# A helical minibinder against Planococcaceae thioredoxin

A methionine at the end of a helix sits in the middle of this site on thioredoxin from Planococcaceae, with nonpolar neighbors around it and charged residues at the rim. The binder is a 90-residue miniprotein. All structures and outcomes are computed rather than measured, with each effect resting on a structure prediction model's score for the interface.

Target sequence: MEEWSIDQWNKERTNTEQTALFVYTTMCGTCQVAEKMLAIIQTMRPNLRIGKINVQFASQLVEQYKIESVPCLLVEKQGNMEQKLYAFQSVPYLLEIFDKKTLT

Starting binder: DSYERFVERLKKLSKKEVFKAAQMIYDFHKEGGFSKSDFIRAMKGVFKRALGDEEAEKKYGYEKLAKMSADEIFAAVKEAIKKAPDRPDQ

The predicted pose of the binder on its target:
Amino acid sequence: MEEWSIDQWNKERTNTEQTALFVYTTMCGTCQVAEKMLAIIQTMRPNLRIGKINVQFASQLVEQYKIESVPCLLVEKQGNMEQKLYAFQSVPYLLEIFDKKTLT
Amino acid sequence: DSYERFVERLKKLSKKEVFKAAQMIYDFHKEGGFSKSDFIRAMKGVFKRALGDEEAEKKYGYEKLAKMSADEIFAAVKEAIKKAPDRPDQ
């Protein structure tokens, strides 16, 4: 999973049909587990653009997206916010987030 | 919703992609990321991709896999993928 700047997040979210950003911090066991789950998802969805950013470099995004804790996954379709996820329940659960249509 | 959708996605992967996915599932399991039952369910998806649904269930049903270690299951998965077609059956 590639490390992204805020600028790269904005380019990816506007230039791809579906994009996700994983917001994390160092020395965070739940973040490490979540990242490994997302790595499996990315292998199964090779065209899915997923990046990561350390929250210490993401204060603008924290304010913009109202991120309340880490780990956090931001999921967008065509530049529109679809989900802000904090509970990384399982790999099949995460795959379902990306595979089904947005239903609100 | 559960592992059914996950298995169906695995069945659509190319030979190279499913090998990479199987390796990552195995590695994550070794770190405690899957229970053995969840690991078996995930690997059944890989066997179905490699052998087809009928052959995978015949040779590697849940009861058979439950008696195997994770290392034995992964070794069997690698052999099955080696013989599998490069692209999934549609």

In the starting model, binder residues Phe6, Arg9 and Leu10 of helix 1 and Leu13 of the following loop surround that methionine, Met44. Binder helix 2 lays Lys20, Met24, Phe28 and Glu31 along the target from Val33 to Thr43. Each trial is compared with the parent sequence, meaning the best design so far, and edits carry forward only where stated.

## The rim at target Thr43, Pro92 and Glu96

Trial 1 makes K20L in helix 2 and is predicted to be strongly deleterious. The binder's Lys20 rests against target Thr43, whereas the leucine variant cannot be placed on the target with confidence. Leucine may be too nonpolar for this edge of the site.

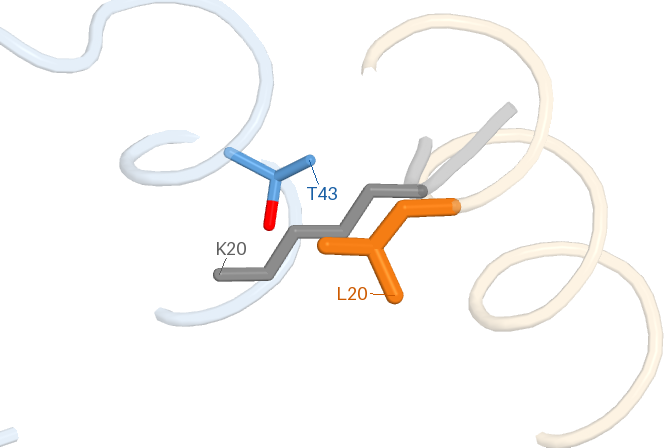
K20L beside target Thr43, with the old side chain in gray, the new one in orange and the target in blue. In every panel, a dashed line is a polar contact in that particular model; only those that persist from model to model count as bonds in the text.

Trial 2, Y3L in helix 1, gives a far poorer predicted binder. The binder's Tyr3 lies on target Pro92, and with leucine no reliable complex emerges. Aromatic rings often stack well on proline, so the loss of a flat face is a plausible cause.

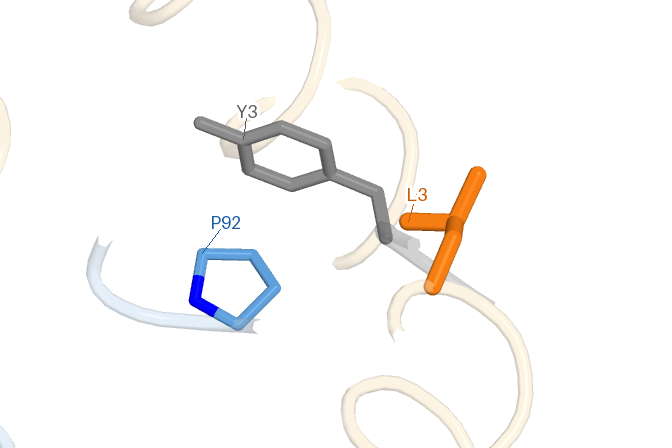
Y3L beside target Pro92.

Trial 3 combines S2K in helix 1 with K20L, and predicted affinity falls sharply. In the parent sequence, Ser2 only grazes target Pro92, and the variant's binding mode is uncertain. Since K20L alone has a similar effect, this shows only that S2K does not rescue it.

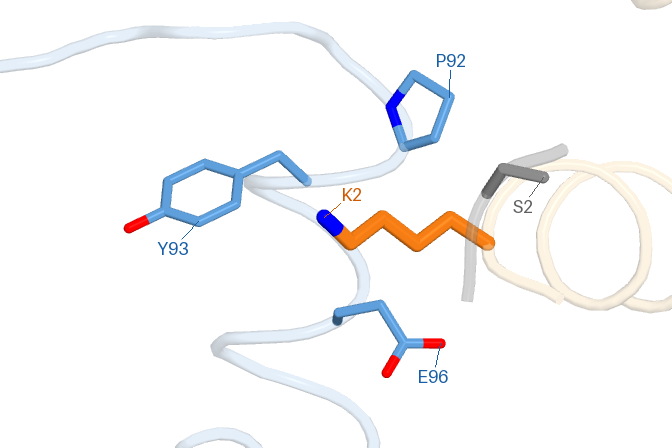
S2K near target Pro92, Tyr93 and Glu96.

Trial 4, R5L in helix 1, is predicted to be beneficial and is carried forward. The binder's Arg5 forms a salt bridge with target Glu96, and leucine gives up that bridge while still lying against the glutamate. Exposed salt bridges often contribute little because water competes for both charges, so covering the glutamate's carbon stem may be worth more.

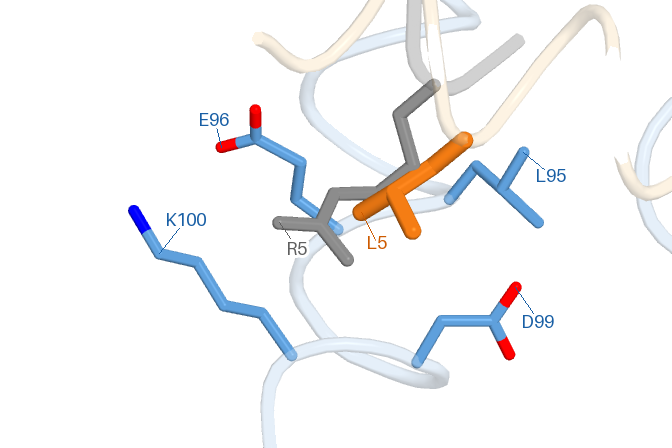
R5L among target Leu95, Glu96, Asp99 and Lys100.

## Along the target helix from Lys36 to Met44

Trial 5 pairs E17F with M24I in helix 2 and is far inferior by the score. The binder's Phe17 settles on target Pro46, which Glu17 hardly reaches, but Ile24 loses target Ala39 while keeping Ile40 and Thr43. Contacts shift elsewhere too, with binder Phe6 leaving target Pro92. Branched isoleucine may fit less well than flexible methionine, though neither edit is isolated.

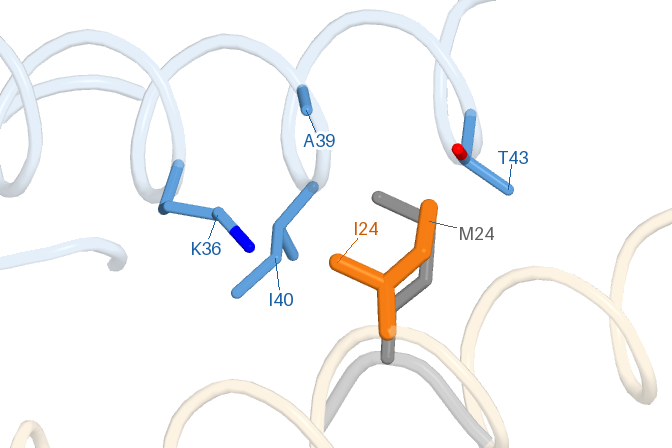
M24I facing target Lys36, Ala39, Ile40 and Thr43.

Trial 6, R9D with L10W in helix 1, is predicted to destabilize the complex greatly. In the parent sequence both positions touch target Met44, and Arg9 also pairs with target Asp99. The variant has no dependable docked structure. Aspartate could repel Asp99, tryptophan could crowd Met44, or both.

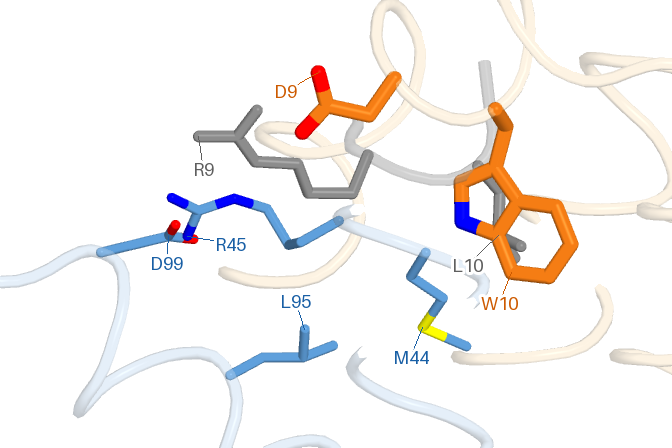
R9D and L10W with target Met44, Arg45, Leu95 and Asp99.

Trial 7 brings L5A together with E31R, and predicted affinity drops steeply. Alanine shortens the binder side chain that covers target Glu96, while arginine turns the salt-bridge partner of target Lys36 into a like charge. Either could matter, and the modelled complex is too uncertain to say which.

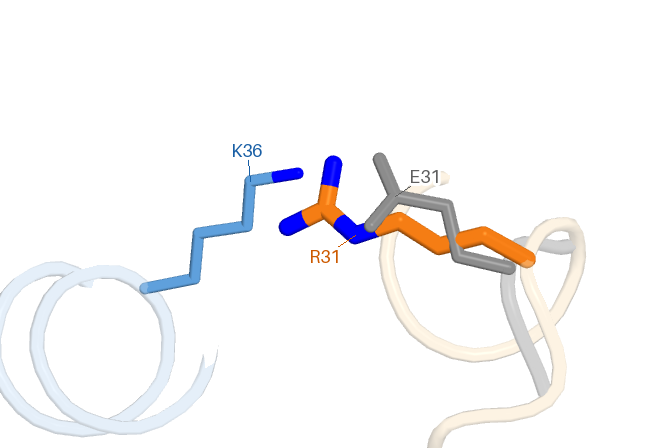
E31R near target Lys36, with the variant laid onto the earlier design's pose.

Trial 8, E4K in helix 1 with F34M in the loop after helix 2, yields a better predicted binder, and both edits join the parent sequence. Binder position 4 makes no lasting target contact in either form, and Met34 touches target Val91 less than Phe34 does. Elsewhere, binder Ser2 gains a hydrogen bond to target Glu96 and binder Ile25 meets target Ile40, while binder Glu31 loses its packing against target Lys36. The edited residues' own contacts do not explain the gain.

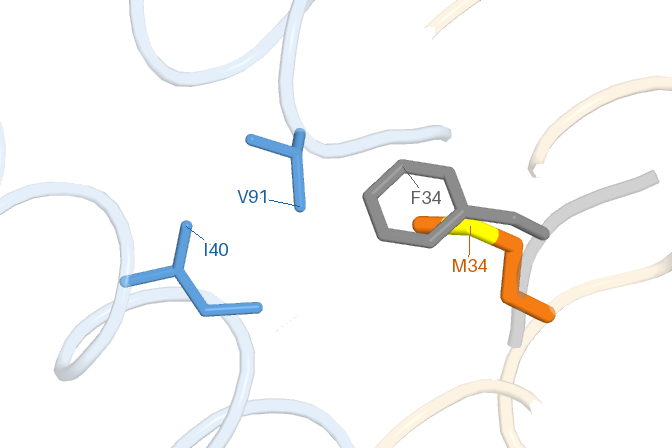
F34M near target Ile40 and Val91.

## Around target Met44 and Thr43

Trial 9, L10V, is predicted to be deleterious. The binder's Leu10 presses against target Met44, which the shorter valine scarcely reaches. Binder Ser2 also loses its hydrogen bond, and Tyr3 replaces Phe6 against target Pro92, suggesting that helix 1 sits differently.

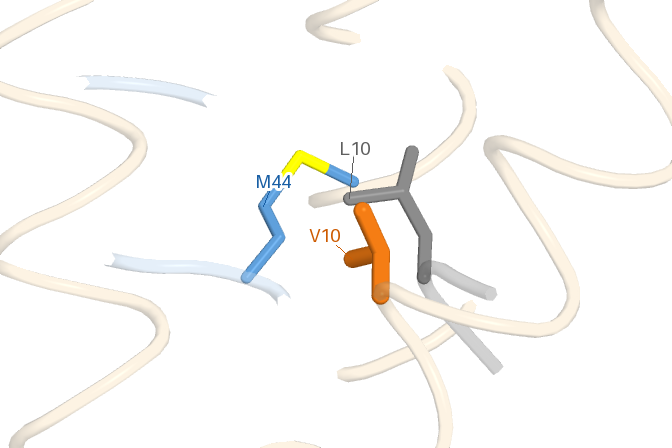
L10V beside target Met44.

Trial 10, L10I, is inferior by the score. Isoleucine keeps the contact with target Met44, yet binder Ser2 again loses its hydrogen bond. Shape therefore seems to matter as well as hydrophobicity: isoleucine, like valine, branches next to the backbone and is less comfortable in a helix than leucine.

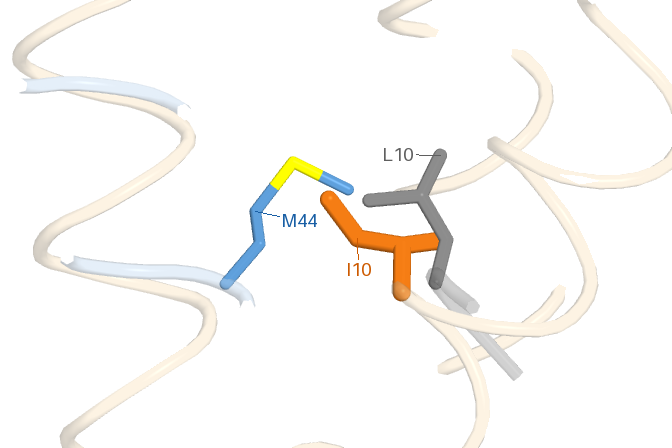
L10I beside target Met44.

Trial 11 makes D1E and R9N, and predicted affinity falls. The binder's first residue loses only a marginal contact with target Glu96. Binder Asn9 keeps target Leu95 and hydrogen-bonds to Asp99 in place of the salt bridge, but it no longer reaches Met44 or Arg45. Losing arginine's length is the likelier cause, although the edits are not separated.

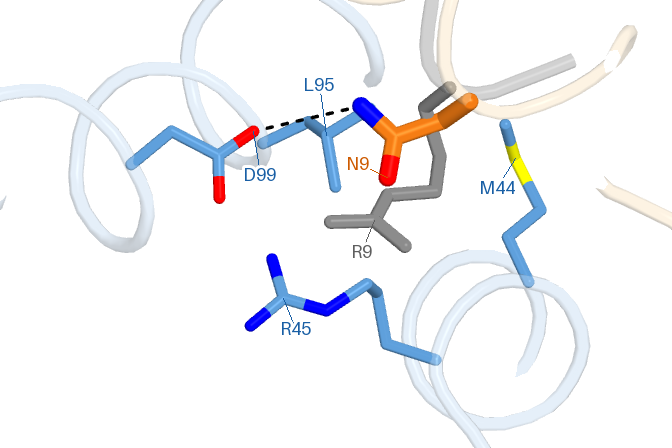
R9N with target Met44, Arg45, Leu95 and Asp99.

Trial 12, D1N with K20E, is predicted to be neutral. Binder Asn1 makes no persistent contact, and Glu20 only brushes target Thr43. Set beside K20L, this suggests that position 20 needs a polar side chain more than a positive charge or close packing.

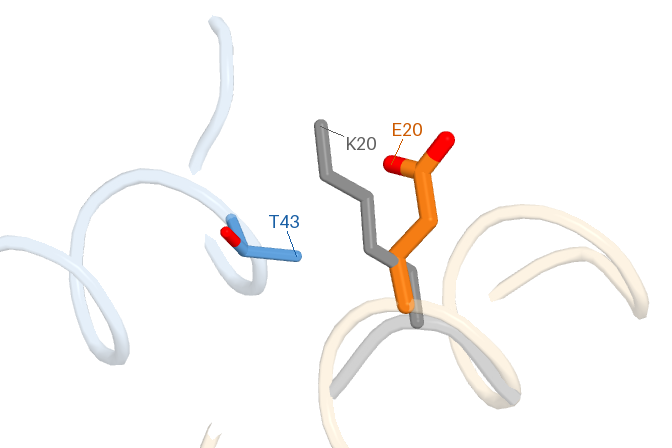
K20E beside target Thr43.

## The patches at target Leu95 and Ile40

Trial 13, F6Y, produces a poorer predicted binder. The binder's Phe6 nestles among target Met44, Val91, Pro92 and Leu95, and tyrosine keeps all but Val91. The added hydroxyl probably suits this nonpolar hollow badly and displaces the ring.

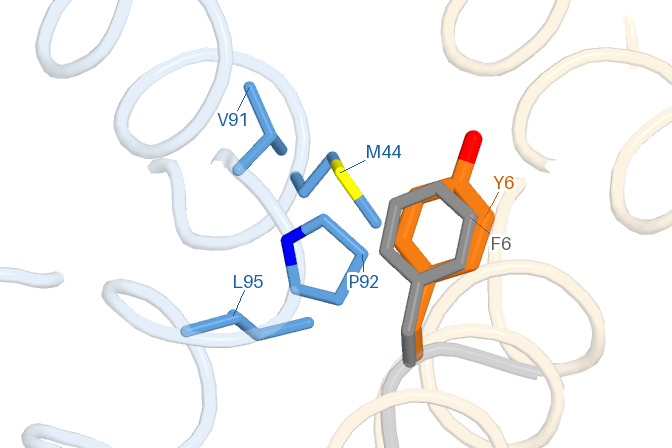
F6Y among target Met44, Val91, Pro92 and Leu95.

Trial 14, L5K, is predicted to destabilize the complex. Where binder Leu5 lies against target Glu96, lysine merely skims Glu96 and Leu95, and binder Ser2 also loses packing on Glu96. As with arginine, an opposite charge here appears less useful than a nonpolar surface.

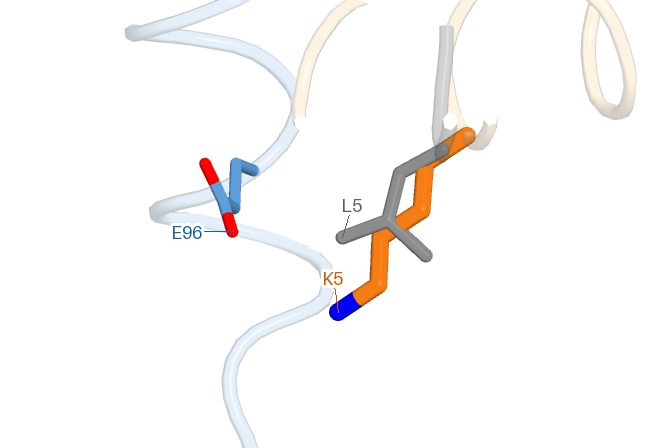
L5K beside target Glu96.

Trial 15, M24N, is predicted to be strongly deleterious. The binder's Met24 spans target Ala39, Ile40 and Thr43, whereas asparagine makes only faint contact with them. A short polar amide likely leaves this largely nonpolar patch poorly covered.

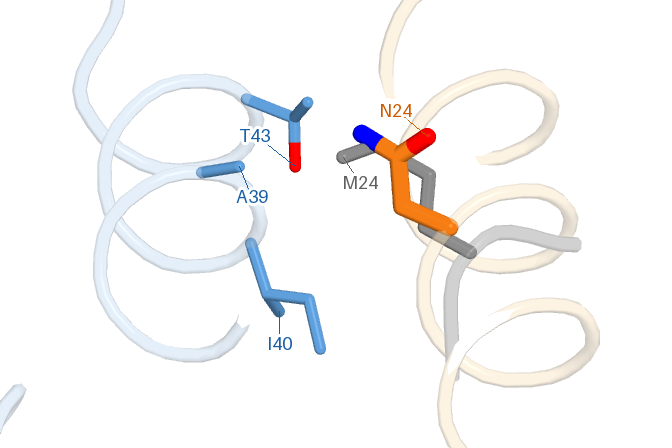
M24N facing target Ala39, Ile40 and Thr43.

Trial 16 combines L5V and F6M, leaving predicted affinity about the same. Binder Val5 touches target Leu95 and Asp99 as well as Glu96, and binder Met6 keeps every partner of the phenylalanine. Both positions seem to accept other nonpolar shapes, though one edit could be offsetting the other.

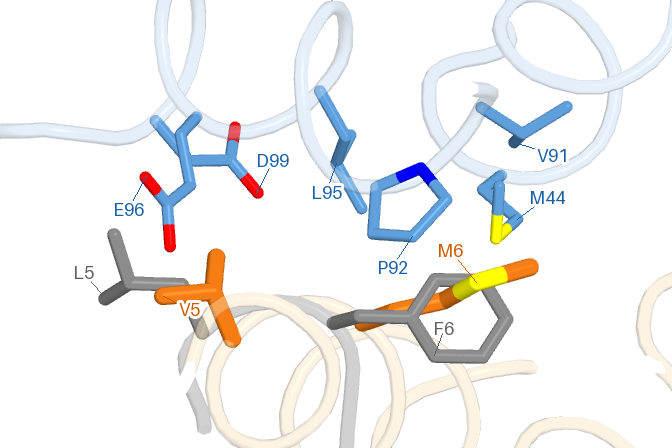
L5V and F6M with target Met44, Val91, Pro92, Leu95, Glu96 and Asp99.

## Target Met44 and the prolines on either side

Trial 17, L10T, gives a poorer predicted binder. Threonine has little of leucine's contact with target Met44, and binder Ser2 lets go of target Pro92 and Glu96. New packing by binder Tyr3 and Glu31 does not compensate. Threonine shares the early branch of valine and isoleucine, which supports the argument from shape.

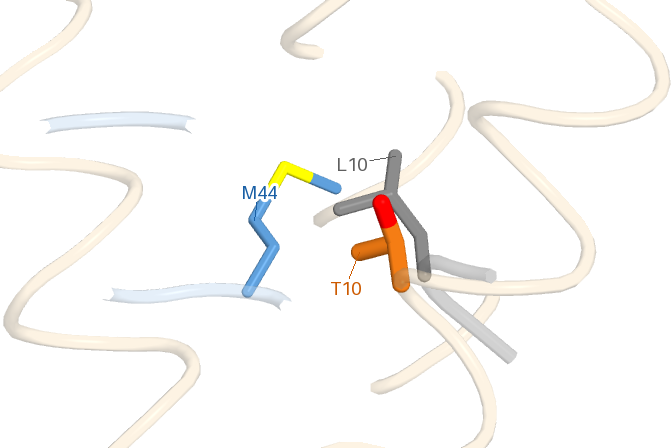
L10T beside target Met44.

Trial 18, E17R in helix 2, is predicted to stabilize the complex and enters the parent sequence. Binder Glu17 has only glancing contact with target Thr43 and Pro46. Arginine lies against both and hydrogen-bonds to the Thr43 backbone, although binder Ser2 loses its hydrogen bond to target Glu96. Backbone carbonyls near the end of a helix often lack partners, which may explain why a long hydrogen-bond donor suits this spot.

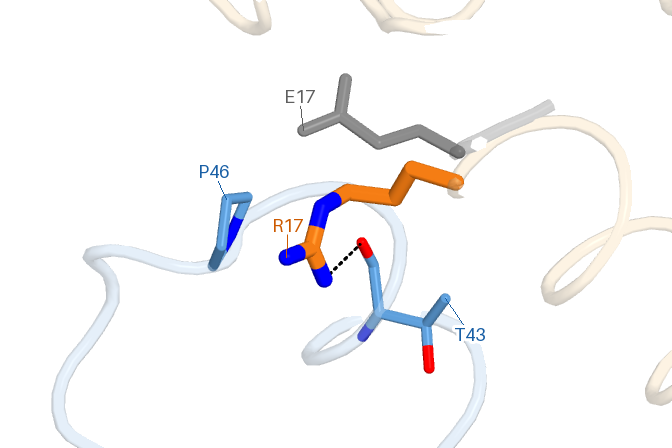
E17R with target Thr43 and Pro46.

Trial 19, Y3F, is level with the parent sequence by the score and is not kept. In this background either ring only grazes target Pro92. The hydroxyl appears dispensable, while the earlier Y3L result suggests a role for the ring that such light contact does not fully explain.

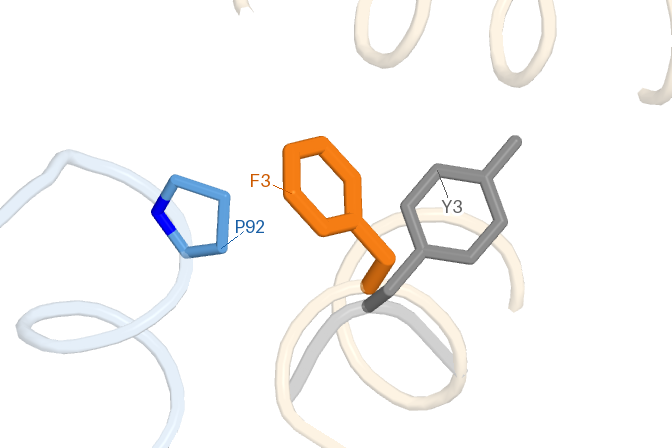
Y3F beside target Pro92.

## The whole interface

The best design overall comes from trial 18 and carries E4K, R5L, E17R and F34M. It is a far better predicted binder than the start, and its interface is modelled with confidence.

Final binder: DSYKLFVERLKKLSKKRVFKAAQMIYDFHKEGGMSKSDFIRAMKGVFKRALGDEEAEKKYGYEKLAKMSADEIFAAVKEAIKKAPDRPDQ

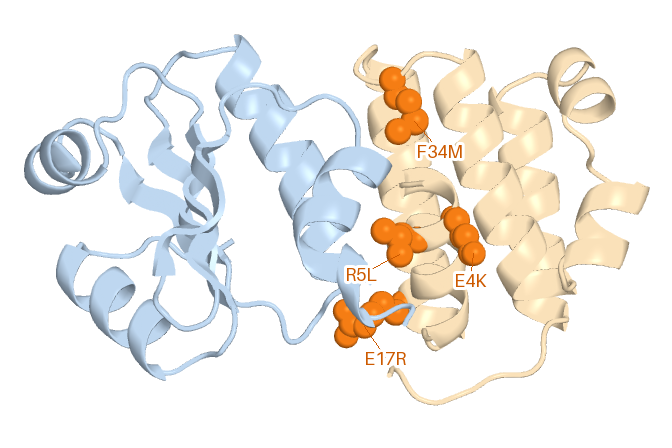
The final complex, with the target in pale blue, the binder in pale orange and side chains that differ from the start as orange spheres.

The predictions favor a binder with a closely fitted nonpolar center. That means Phe6, or perhaps methionine, in the hollow by target Val91 and Leu95, Leu10 on target Met44, and Met24 across target Ala39, Ile40 and Thr43. Binder Leu13, Ile25 and Phe28 extend this surface, though no trial tests them. At the rim, the predictions favor leucine over a positive charge at binder position 5, long arginines at 9 and 17, an aromatic ring at 3 and a polar residue at 20.

They disfavor branching next to the backbone at 10, a hydroxyl on the ring at 6, a short polar side chain at 24, and leucine at 3 or 20. Shortening the binder's Arg9 or reversing the charge of its Glu31 also looks unfavorable, though that evidence comes only from paired edits.